# Side-chain replacements in a minibinder for a MucR family regulator

Target, a MucR family transcriptional regulator from Alphaproteobacteria: MIDTNEQTVLLEMTADIVSAFVSNNSIPASELPALISAIHGALNGVGSPAPTEPQDTIIRPNAAGIRKSITGDFLISFEDGKRYKSMKRSLALKGLTPAEYREKWGLPKDYPMVAPNYAAARSALAKSMGLGAGGRKSAQSTKTKASKTSPK

Starting binder, 89 residues in three helices: SPEEEQREAQRELREIERDSLREVRRLRRRLGFSRRSTRRLLGVLRFLFSYALLAFIASDPDDDAANAFIVAVVRFSRSIIRKVRRRLQ

The predicted pose of the binder on its target:
């Protein structure tokens, strides 16, 4: 009966409550997230107050850093430093929505989630089915790397 | 390519699931958590990640609803592990 650690008590209570509820009631899969959230919130309120998310010790980029993170072919994530053509999925894996990512890093509300050349290439392909020539305006020099300029 | 990014991200989601399950099992040993309770918590996590993986596979990388669901599952998993870890240290 002696609990030497509040974490043990909370974990056991969470598991026991979920188990008891499921054992005594049919619960649709759609209701499980709500059940878990309710149990988590209740236990969190009983245990010591959890600190909110880790306090912000990040360094937000200045305007130059924001511009450098957007290239024609990819976006550079401030979360992990990696390059992405589309950011939404990588942010989801980190538990962030696009709005939260922008707010966390001080980014403009219109900061893109899709690399510009990737978006333009999709639009140009769609137009080539119907128009043929319209998309070639990309001569604004954003497509140079797609040609034979590959370094060895 | 976008397809390679999608496969890498899908692999990453599976890794997040594996790590979460591993952390729960590891913490059971250190916390003295009962085997029955551990099995049920692992079952809930596996259930949620199965749905997240389905949403991941079945949707466009830019699908807002699918991405929001994946966010919710990842946040839930992290919240559980964080509260367990906080009590250890």
């Amino acid at each position: 009966m002696i609990d030497t650690n509040e974490q043990t008590v909370l974990l056991e209570m969470t598991a026991d409550i979920v188990s008891a509820f499921v054992s005594n009631n049919s619960i649709p899969a759609s209701e499980l997230p709500a059940l878990i959230s309710a149990i988590h919130g209740a236990l969190n309120g009983v245990g010591s107050p959890a600190p909110t998310e880790p306090q912000d010790t990040i360094i937000r980029p200045n305007a130059a850093g924001i511009r450098k993170s957007i290239t024609g072919d990819f976006l550079i994530s401030f979360e992990d430093g990696k390059r992405y053509k589309s950011m939404k999925r990588s942010l989801a894996l980190k538990g962030l929505t696009p709005a939260e990512y922008r707010e966390k890093w001080g980014l403009p509300k219109d900061y893109p989630m899709v690399a510009p050349n990737y978006a333009a290439a999709r639009s140009a392909l769609a137009k080539s089915m119907g128009l043929g020539a319209g998309g070639r305006k990309s001569a604004q020099s954003t497509k140079t790397k797609a040609s034979k300029t590959s370094p060895k | 390519s976008p397809e390679e990014e999608q496969r890498e991200a899908q692999r990453e989601l599976r890794e997040i699931e594996r790590d979460s399950l591993r952390e729960v099992r590891r913490l059971r040993r250190r916390l003295g958590f009962s085997r029955r309770s551990t099995r049920r918590l692992l079952g809930v996590l596996r259930f949620l990640f199965s749905y997240a993986l389905l949403a991941f596979i079945a949707s466009d990388p830019d699908d807002d609803a699918a991405n929001a669901f994946i966010v919710a599952v990842v946040r839930f998993s992290r919240s559980i592990i964080r509260k367990v870890r906080r009590r250890l240290q």

The starting site centers on target K85 to G95, where the charged K88, R89 and K94 lie beside the nonpolar A92 and L93. All structures and outcomes here are computed, and none has been checked by experiment. Each trial alters the parent sequence, meaning the best binder design so far.

## Trial 1

Q: The replacements are F to I at position 56 and K to M at position 83. In helix 2, F56 touches target R89 and L93, and its backbone hydrogen-bonds to R89. In helix 3, K83 grazes target A50. Which should bind more tightly, variant or parent?

A: The variant, by a large predicted margin, and it becomes the parent sequence. I56 still touches target R89, while M83 rests against target V46 and P49. Methionine may suit that nonpolar patch better than lysine, though either replacement could be responsible.

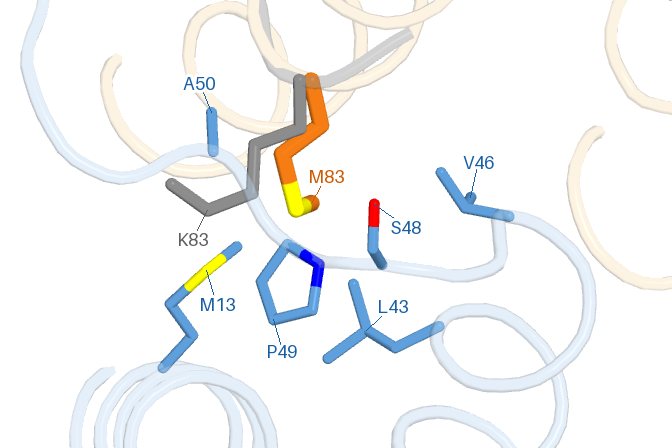
K to M at position 83 near target V46 and P49, with the old binder laid onto the new pose (old side chain gray, new orange, target residues blue). Only one of the repeated predictions is pictured each time, with dashes for its possible hydrogen bonds; a bond that most other predictions lack is treated as absent in the text.

## Trial 2

Q: Binder R75, in helix 3, hydrogen-bonds to the backbone of target G95 and forms a salt bridge with target E100. True or false: R to P at position 75 weakens binding?

A: True, predicted binding is far weaker, and the parent stays. The variant has no reliable placement on the target. Proline cannot make either interaction and probably distorts the helix too.

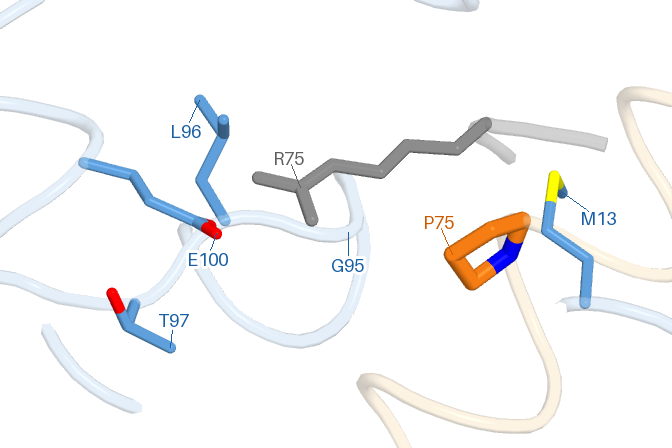
R to P at position 75, near target G95 and E100.

## Trial 3

Q: Binder D63, in the loop before helix 3, has no lasting target contact. With D to E at position 63 as the only difference, would binding remain the same?

A: Yes, it is predicted to be about the same, and the parent is retained. E63 also finds no steady partner, so lengthening this acidic side chain seems to matter little.

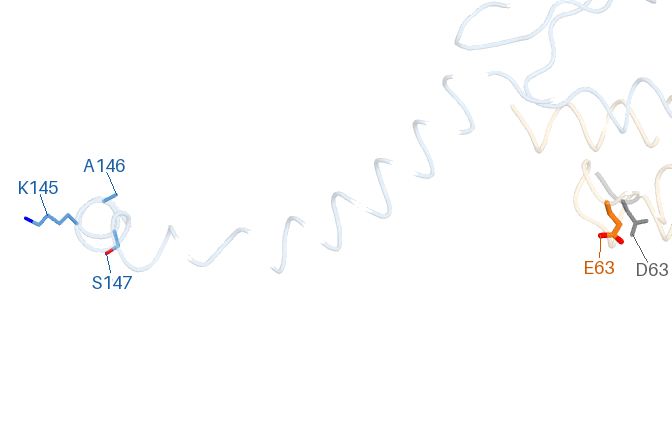
D to E at position 63, with target K145, A146 and S147.

## Trial 4

Q: The same loop takes D to Q at position 60, P to I at position 61 and D to L at position 62. The D60 backbone hydrogen-bonds to target R89, and P61 brushes target S86, K88 and R89. D62 hydrogen-bonds to target S86 and pairs with target R122. Should this variant bind worse?

A: Yes, far worse in the prediction, so it is dropped. No dependable bound arrangement emerges. Losing two acidic groups beside a basic surface, along with a loop-stiffening proline, plausibly explains this.

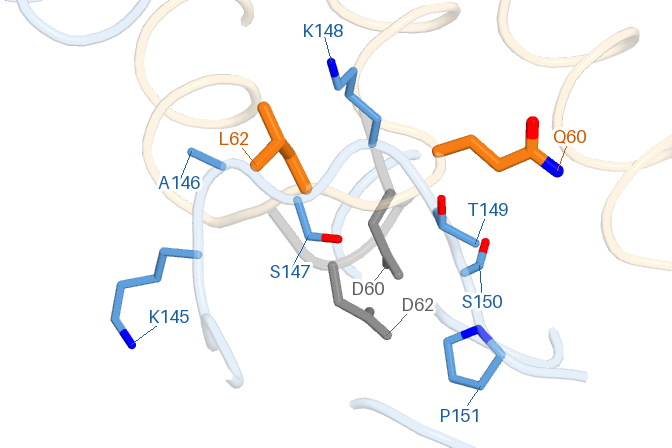
D to L at position 62 and D to Q at position 60, with the variant laid onto the earlier pose and target K145 to P151 drawn.

## Trial 5

Q: Helix 3 takes V to E at position 74, R to M at position 78 and R to V at position 86. V74 sits against target L93 and G95, R78 hydrogen-bonds to the target K94 backbone, and R86 touches target A50. Briefly, how does binding change?

A: Predicted binding erodes sharply, and the parent stands. The variant's placement is uncertain. A charge against target L93 and a lost hydrogen bond are both likely costs.

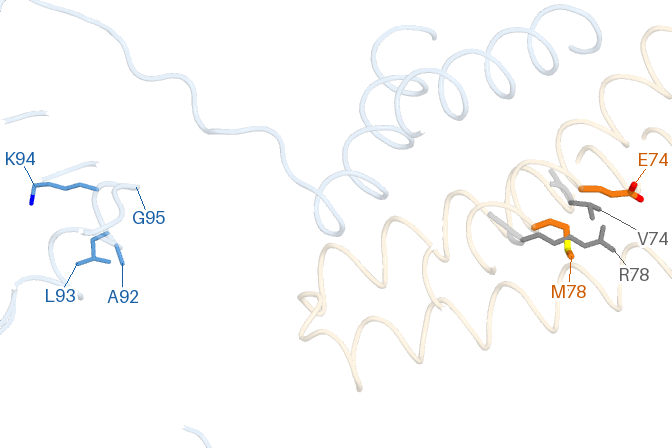
V to E at position 74 and R to M at position 78, near target L93, K94 and G95.

## Trial 6

Q: D to E at position 63 returns, alongside V to L at position 74. Binder D63 has no steady partner, while V74 touches target L93 and G95. What is the consequence for binding?

A: It is predicted to weaken, so neither is kept. L74 retains target L93 but loses G95, and the binder shifts, bringing helix 2 against target A15, L32 and I36. Since the position 63 replacement is neutral alone, the bulkier leucine is the likely cause.

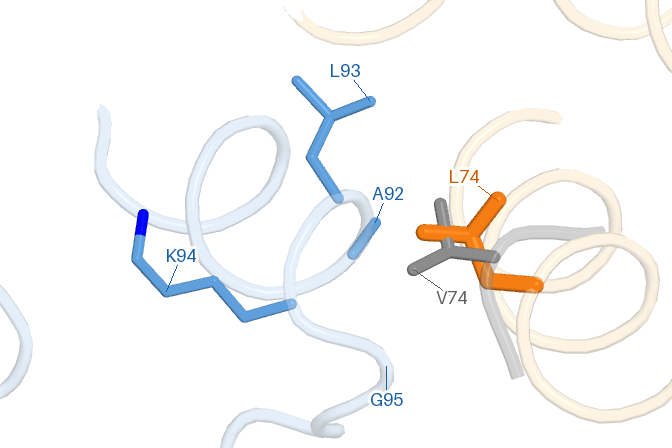
V to L at position 74, beside target A92 to G95.

## Trial 7

Q: Binder M83 lies against target V46 and P49. Which binds more tightly, the parent sequence or a variant with M to V at position 83?

A: Neither; they look equivalent in the model, and methionine stays. V83 touches target Q7 instead, suggesting that this position accepts more than one nonpolar shape.

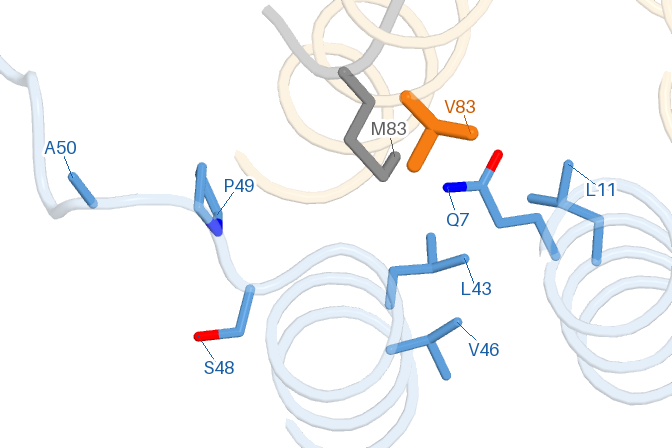
M to V at position 83, with target Q7, V46 and P49.

## Trial 8

Q: Helix 3 takes N to D at position 67, V to S at position 74 and R to S at position 78. N67 lies against target K88, R89 and A92, hydrogen-bonding to R89. V74 and R78 together cover target L93 to G95. True or false: binding weakens?

A: True, the predicted loss is large, and the variant is discarded. The model cannot place it with confidence. The short serines probably give up packing and reach, while aspartate changes the hydrogen bonding available at position 67.

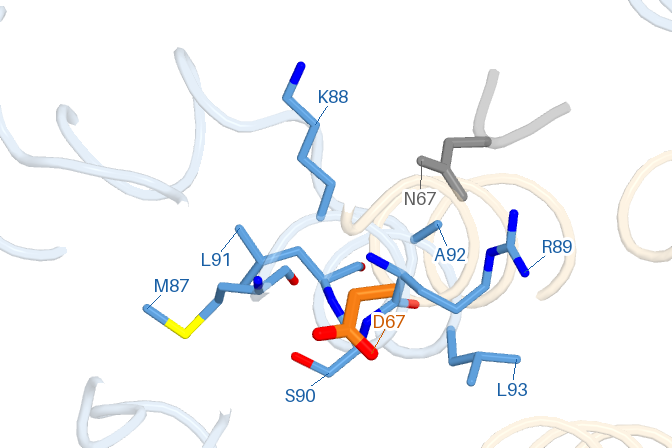
N to D at position 67 near target K88, R89 and A92, with the variant laid onto the earlier pose.

## Trial 9

Q: Binder F47, in helix 2, touches target F21, and V74 touches target L93 and G95. If F to V at position 47 and V to L at position 74 were the only differences, would binding hold steady?

A: No, it is predicted to decrease, and the parent remains. V47 loses its target contact, and L74 again keeps only target L93. This fits a preference for valine at position 74, although losing the aromatic contact may also count.

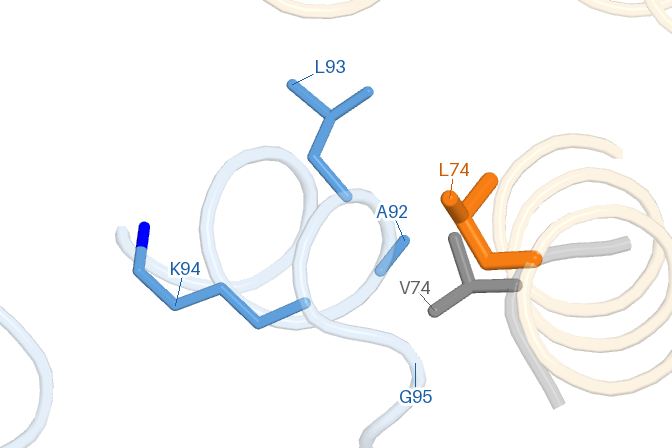
V to L at position 74, near target L93 and G95.

## Trial 10

Q: The replacements are Y to Q at position 51, A to R at position 68 and V to I at position 71. In helix 2, Y51 touches target F21 and N25. In helix 3, A68 grazes target A20 and V71 meets target A92 and G95. Should the variant bind worse?

A: No, it is predicted to bind better and becomes the parent sequence. Q51 keeps target F21, R68 still only grazes target A20, and I71 adds target L96 and T97. Isoleucine's extra carbon may improve packing, but its contribution is not isolated.

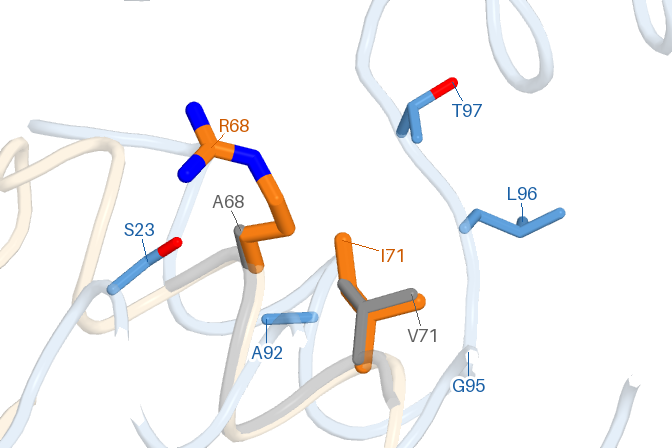
V to I at position 71 and A to R at position 68, with target S23, A92, L96 and T97.

## Trial 11

Q: Helix 3 takes R to A at position 75 and R to G at position 87. R75 bonds to target G95 and E100, while R87 touches target V46 and hydrogen-bonds to its backbone. In short, how does binding change?

A: Modelled binding erodes, so both arginines stay. Neither new residue holds a target contact. Packing gained elsewhere, including binder I80 against target L43, apparently cannot offset the lost polar bonds.

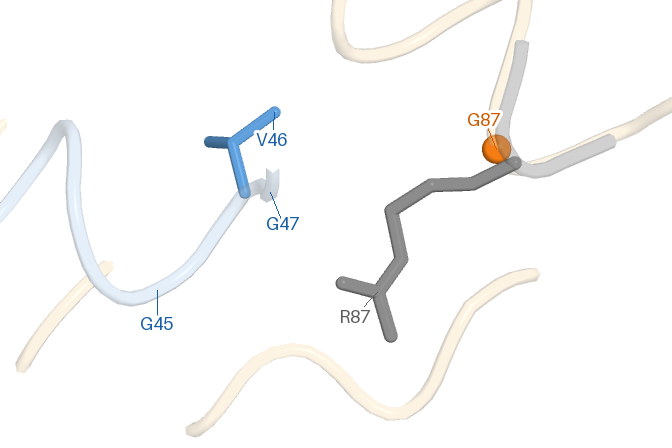
R to G at position 87, beside target G45, V46 and G47.

## Trial 12

Q: Binder L13, in helix 1, rests on target L93. What consequence does L to Y at position 13 have?

A: Essentially none for predicted binding, and leucine is retained. Y13 also touches target L93, so its ring seems an adequate substitute.

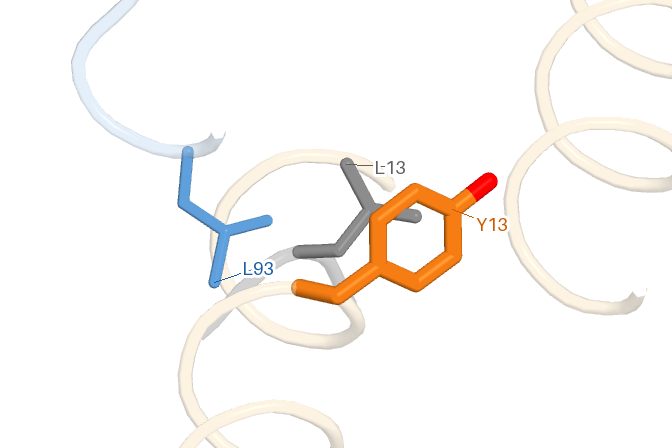
L to Y at position 13, beside target L93.

## Trial 13

Q: Helix 3 takes V to Y at position 73, F to V at position 76 and R to L at position 78. V73 touches target I17, F76 nestles among target M13, I17, I39 and L43, and R78 bonds to the target K94 backbone. Which binds more tightly, variant or parent?

A: The parent, according to the prediction, and it stays. The binder shifts, Y73 only brushes target M13, V76 keeps just target L43, and L78 has no steady partner. Valine probably underfills the hydrophobic patch, and leucine's side chain cannot hydrogen-bond.

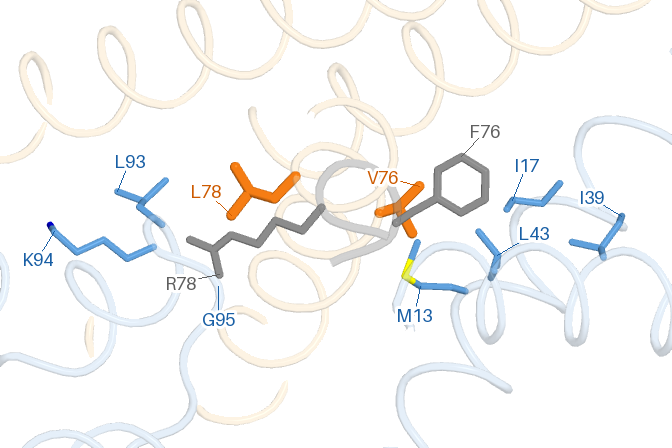
F to V at position 76 and R to L at position 78, with target M13, I17, I39, L43 and K94.

## Trial 14

Q: The replacements are E to I at position 8, F to N at position 69 and R to I at position 82. In helix 1, E8 forms a salt bridge with target K82. In helix 3, F69 contacts target A20, F21 and N24, and R82 hydrogen-bonds to the target A50 backbone. True or false: binding weakens?

A: True, predicted binding falls, and the parent is kept. The binder moves, neither isoleucine holds a contact, and N69 merely skims target S30 and P33. Lost aromatic packing and lost polar bonds could both contribute.

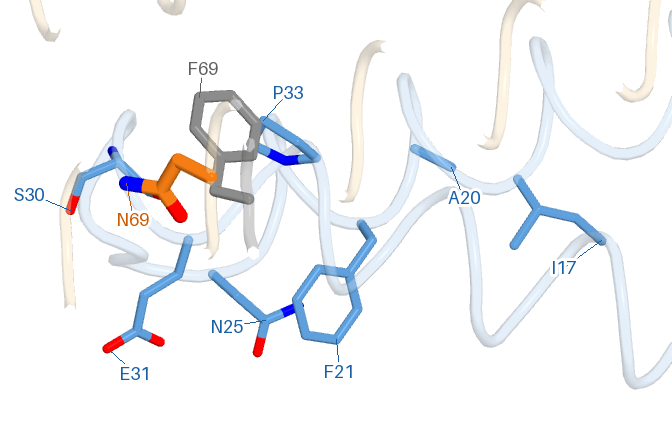
F to N at position 69, with target A20, F21, S30 and P33.

## Trial 15

Q: Binder Q51 touches target F21, while L88, at the end of helix 3, has no steady partner. Would binding remain the same with Q to E at position 51 and L to A at position 88?

A: Yes, predicted binding barely moves, and the parent stands. E51 still touches target F21, probably because glutamate resembles glutamine in shape, and A88 remains unengaged.

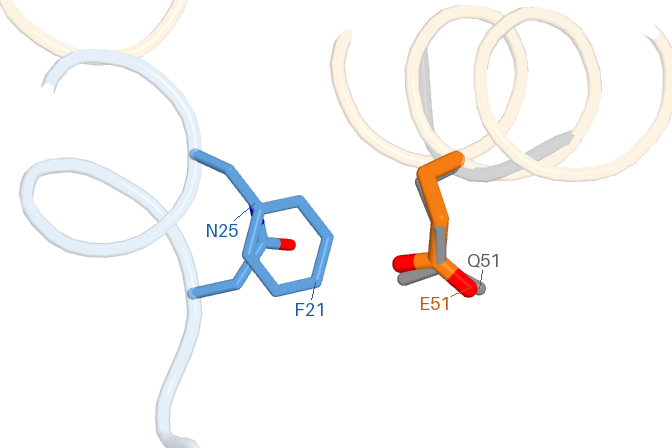
Q to E at position 51, near target F21 and N25.

## Trial 16

Q: Binder V84, late in helix 3, has no lasting target contact. Should V to L at position 84 make binding worse?

A: No, predicted binding improves, and this becomes the parent sequence. L84 reaches target V46, suggesting that the longer side chain closes a nonpolar gap. Other contacts rearrange, with binder I80 gaining target L43 and binder F33 losing target V46.

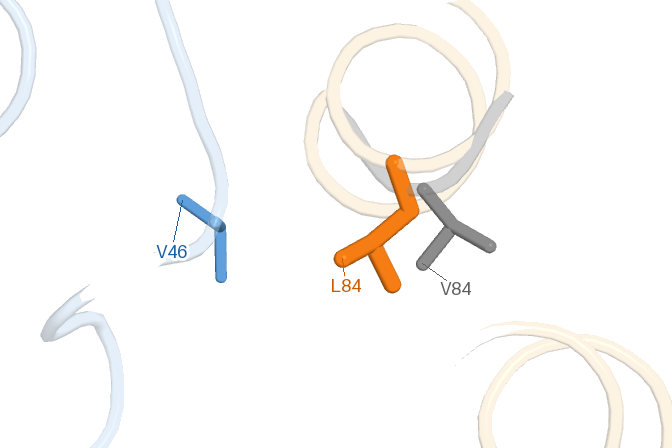
V to L at position 84, beside target V46.

## Trial 17

Q: Helix 3 takes I to E at position 70 and R to I at position 82. I70 lies against target R89, A92 and L93, while R82 now only grazes target A50. What happens to binding?

A: It drops steeply in the prediction, and the variant is set aside. Neither new residue holds a contact, the binder shifts, and helix 1 loses packing against target Y84, K85 and Y118. A charge at the closely packed position 70 is the likelier cause, though it is not tested alone.

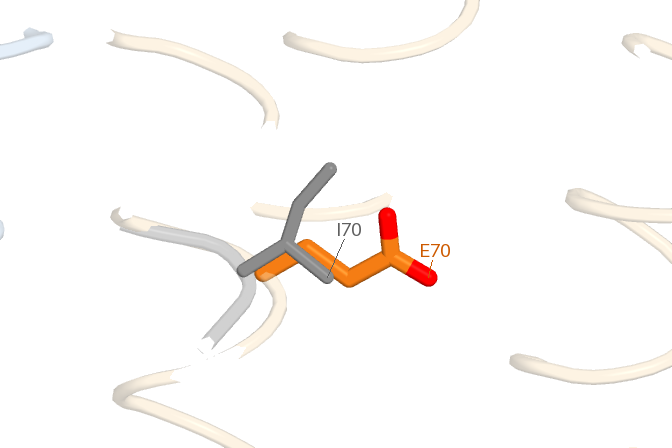
I to E at position 70, with the old binder laid onto the new pose and no target residue near enough to draw.

## What this target wants from a binder

The best design, from trial 16, is predicted to bind far better than the start and carries the replacements of trials 1, 10 and 16: SPEEEQREAQRELREIERDSLREVRRLRRRLGFSRRSTRRLLGVLRFLFSQALLAIIASDPDDDAANRFIIAVVRFSRSIIRMLRRRLQ

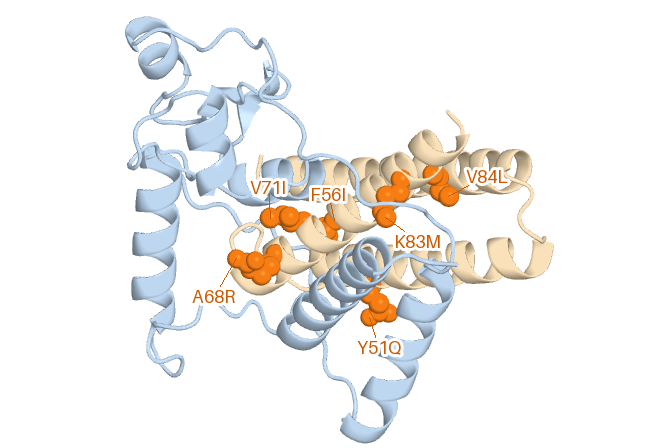
The final complex, with the target pale blue, the binder pale orange and side chains that differ from the start as orange spheres.

The predictions favor an interface built largely on binder helix 3, though much of the evidence comes from grouped replacements. Nonpolar I70, I71 and V74 cover the target surface around A92 and L93. Aromatic F69 and F76 meet the target's early helices, while nonpolar M83 and L84 reach target V46.

Around this core, they favor arginines at binder positions 75, 78 and 87 for hydrogen bonds to the target backbone, N67 for target R89, and acidic E8 and D62 opposite target K82 and R122. Binder positions 13, 51, 63, 83 and 88 tolerate some variation. The changes to avoid appear to be proline within helix 3, charge at position 70 or 74, leucine at 74, smaller residues at 69 or 76, and stripping the loop at 60 to 62 of its acids and proline.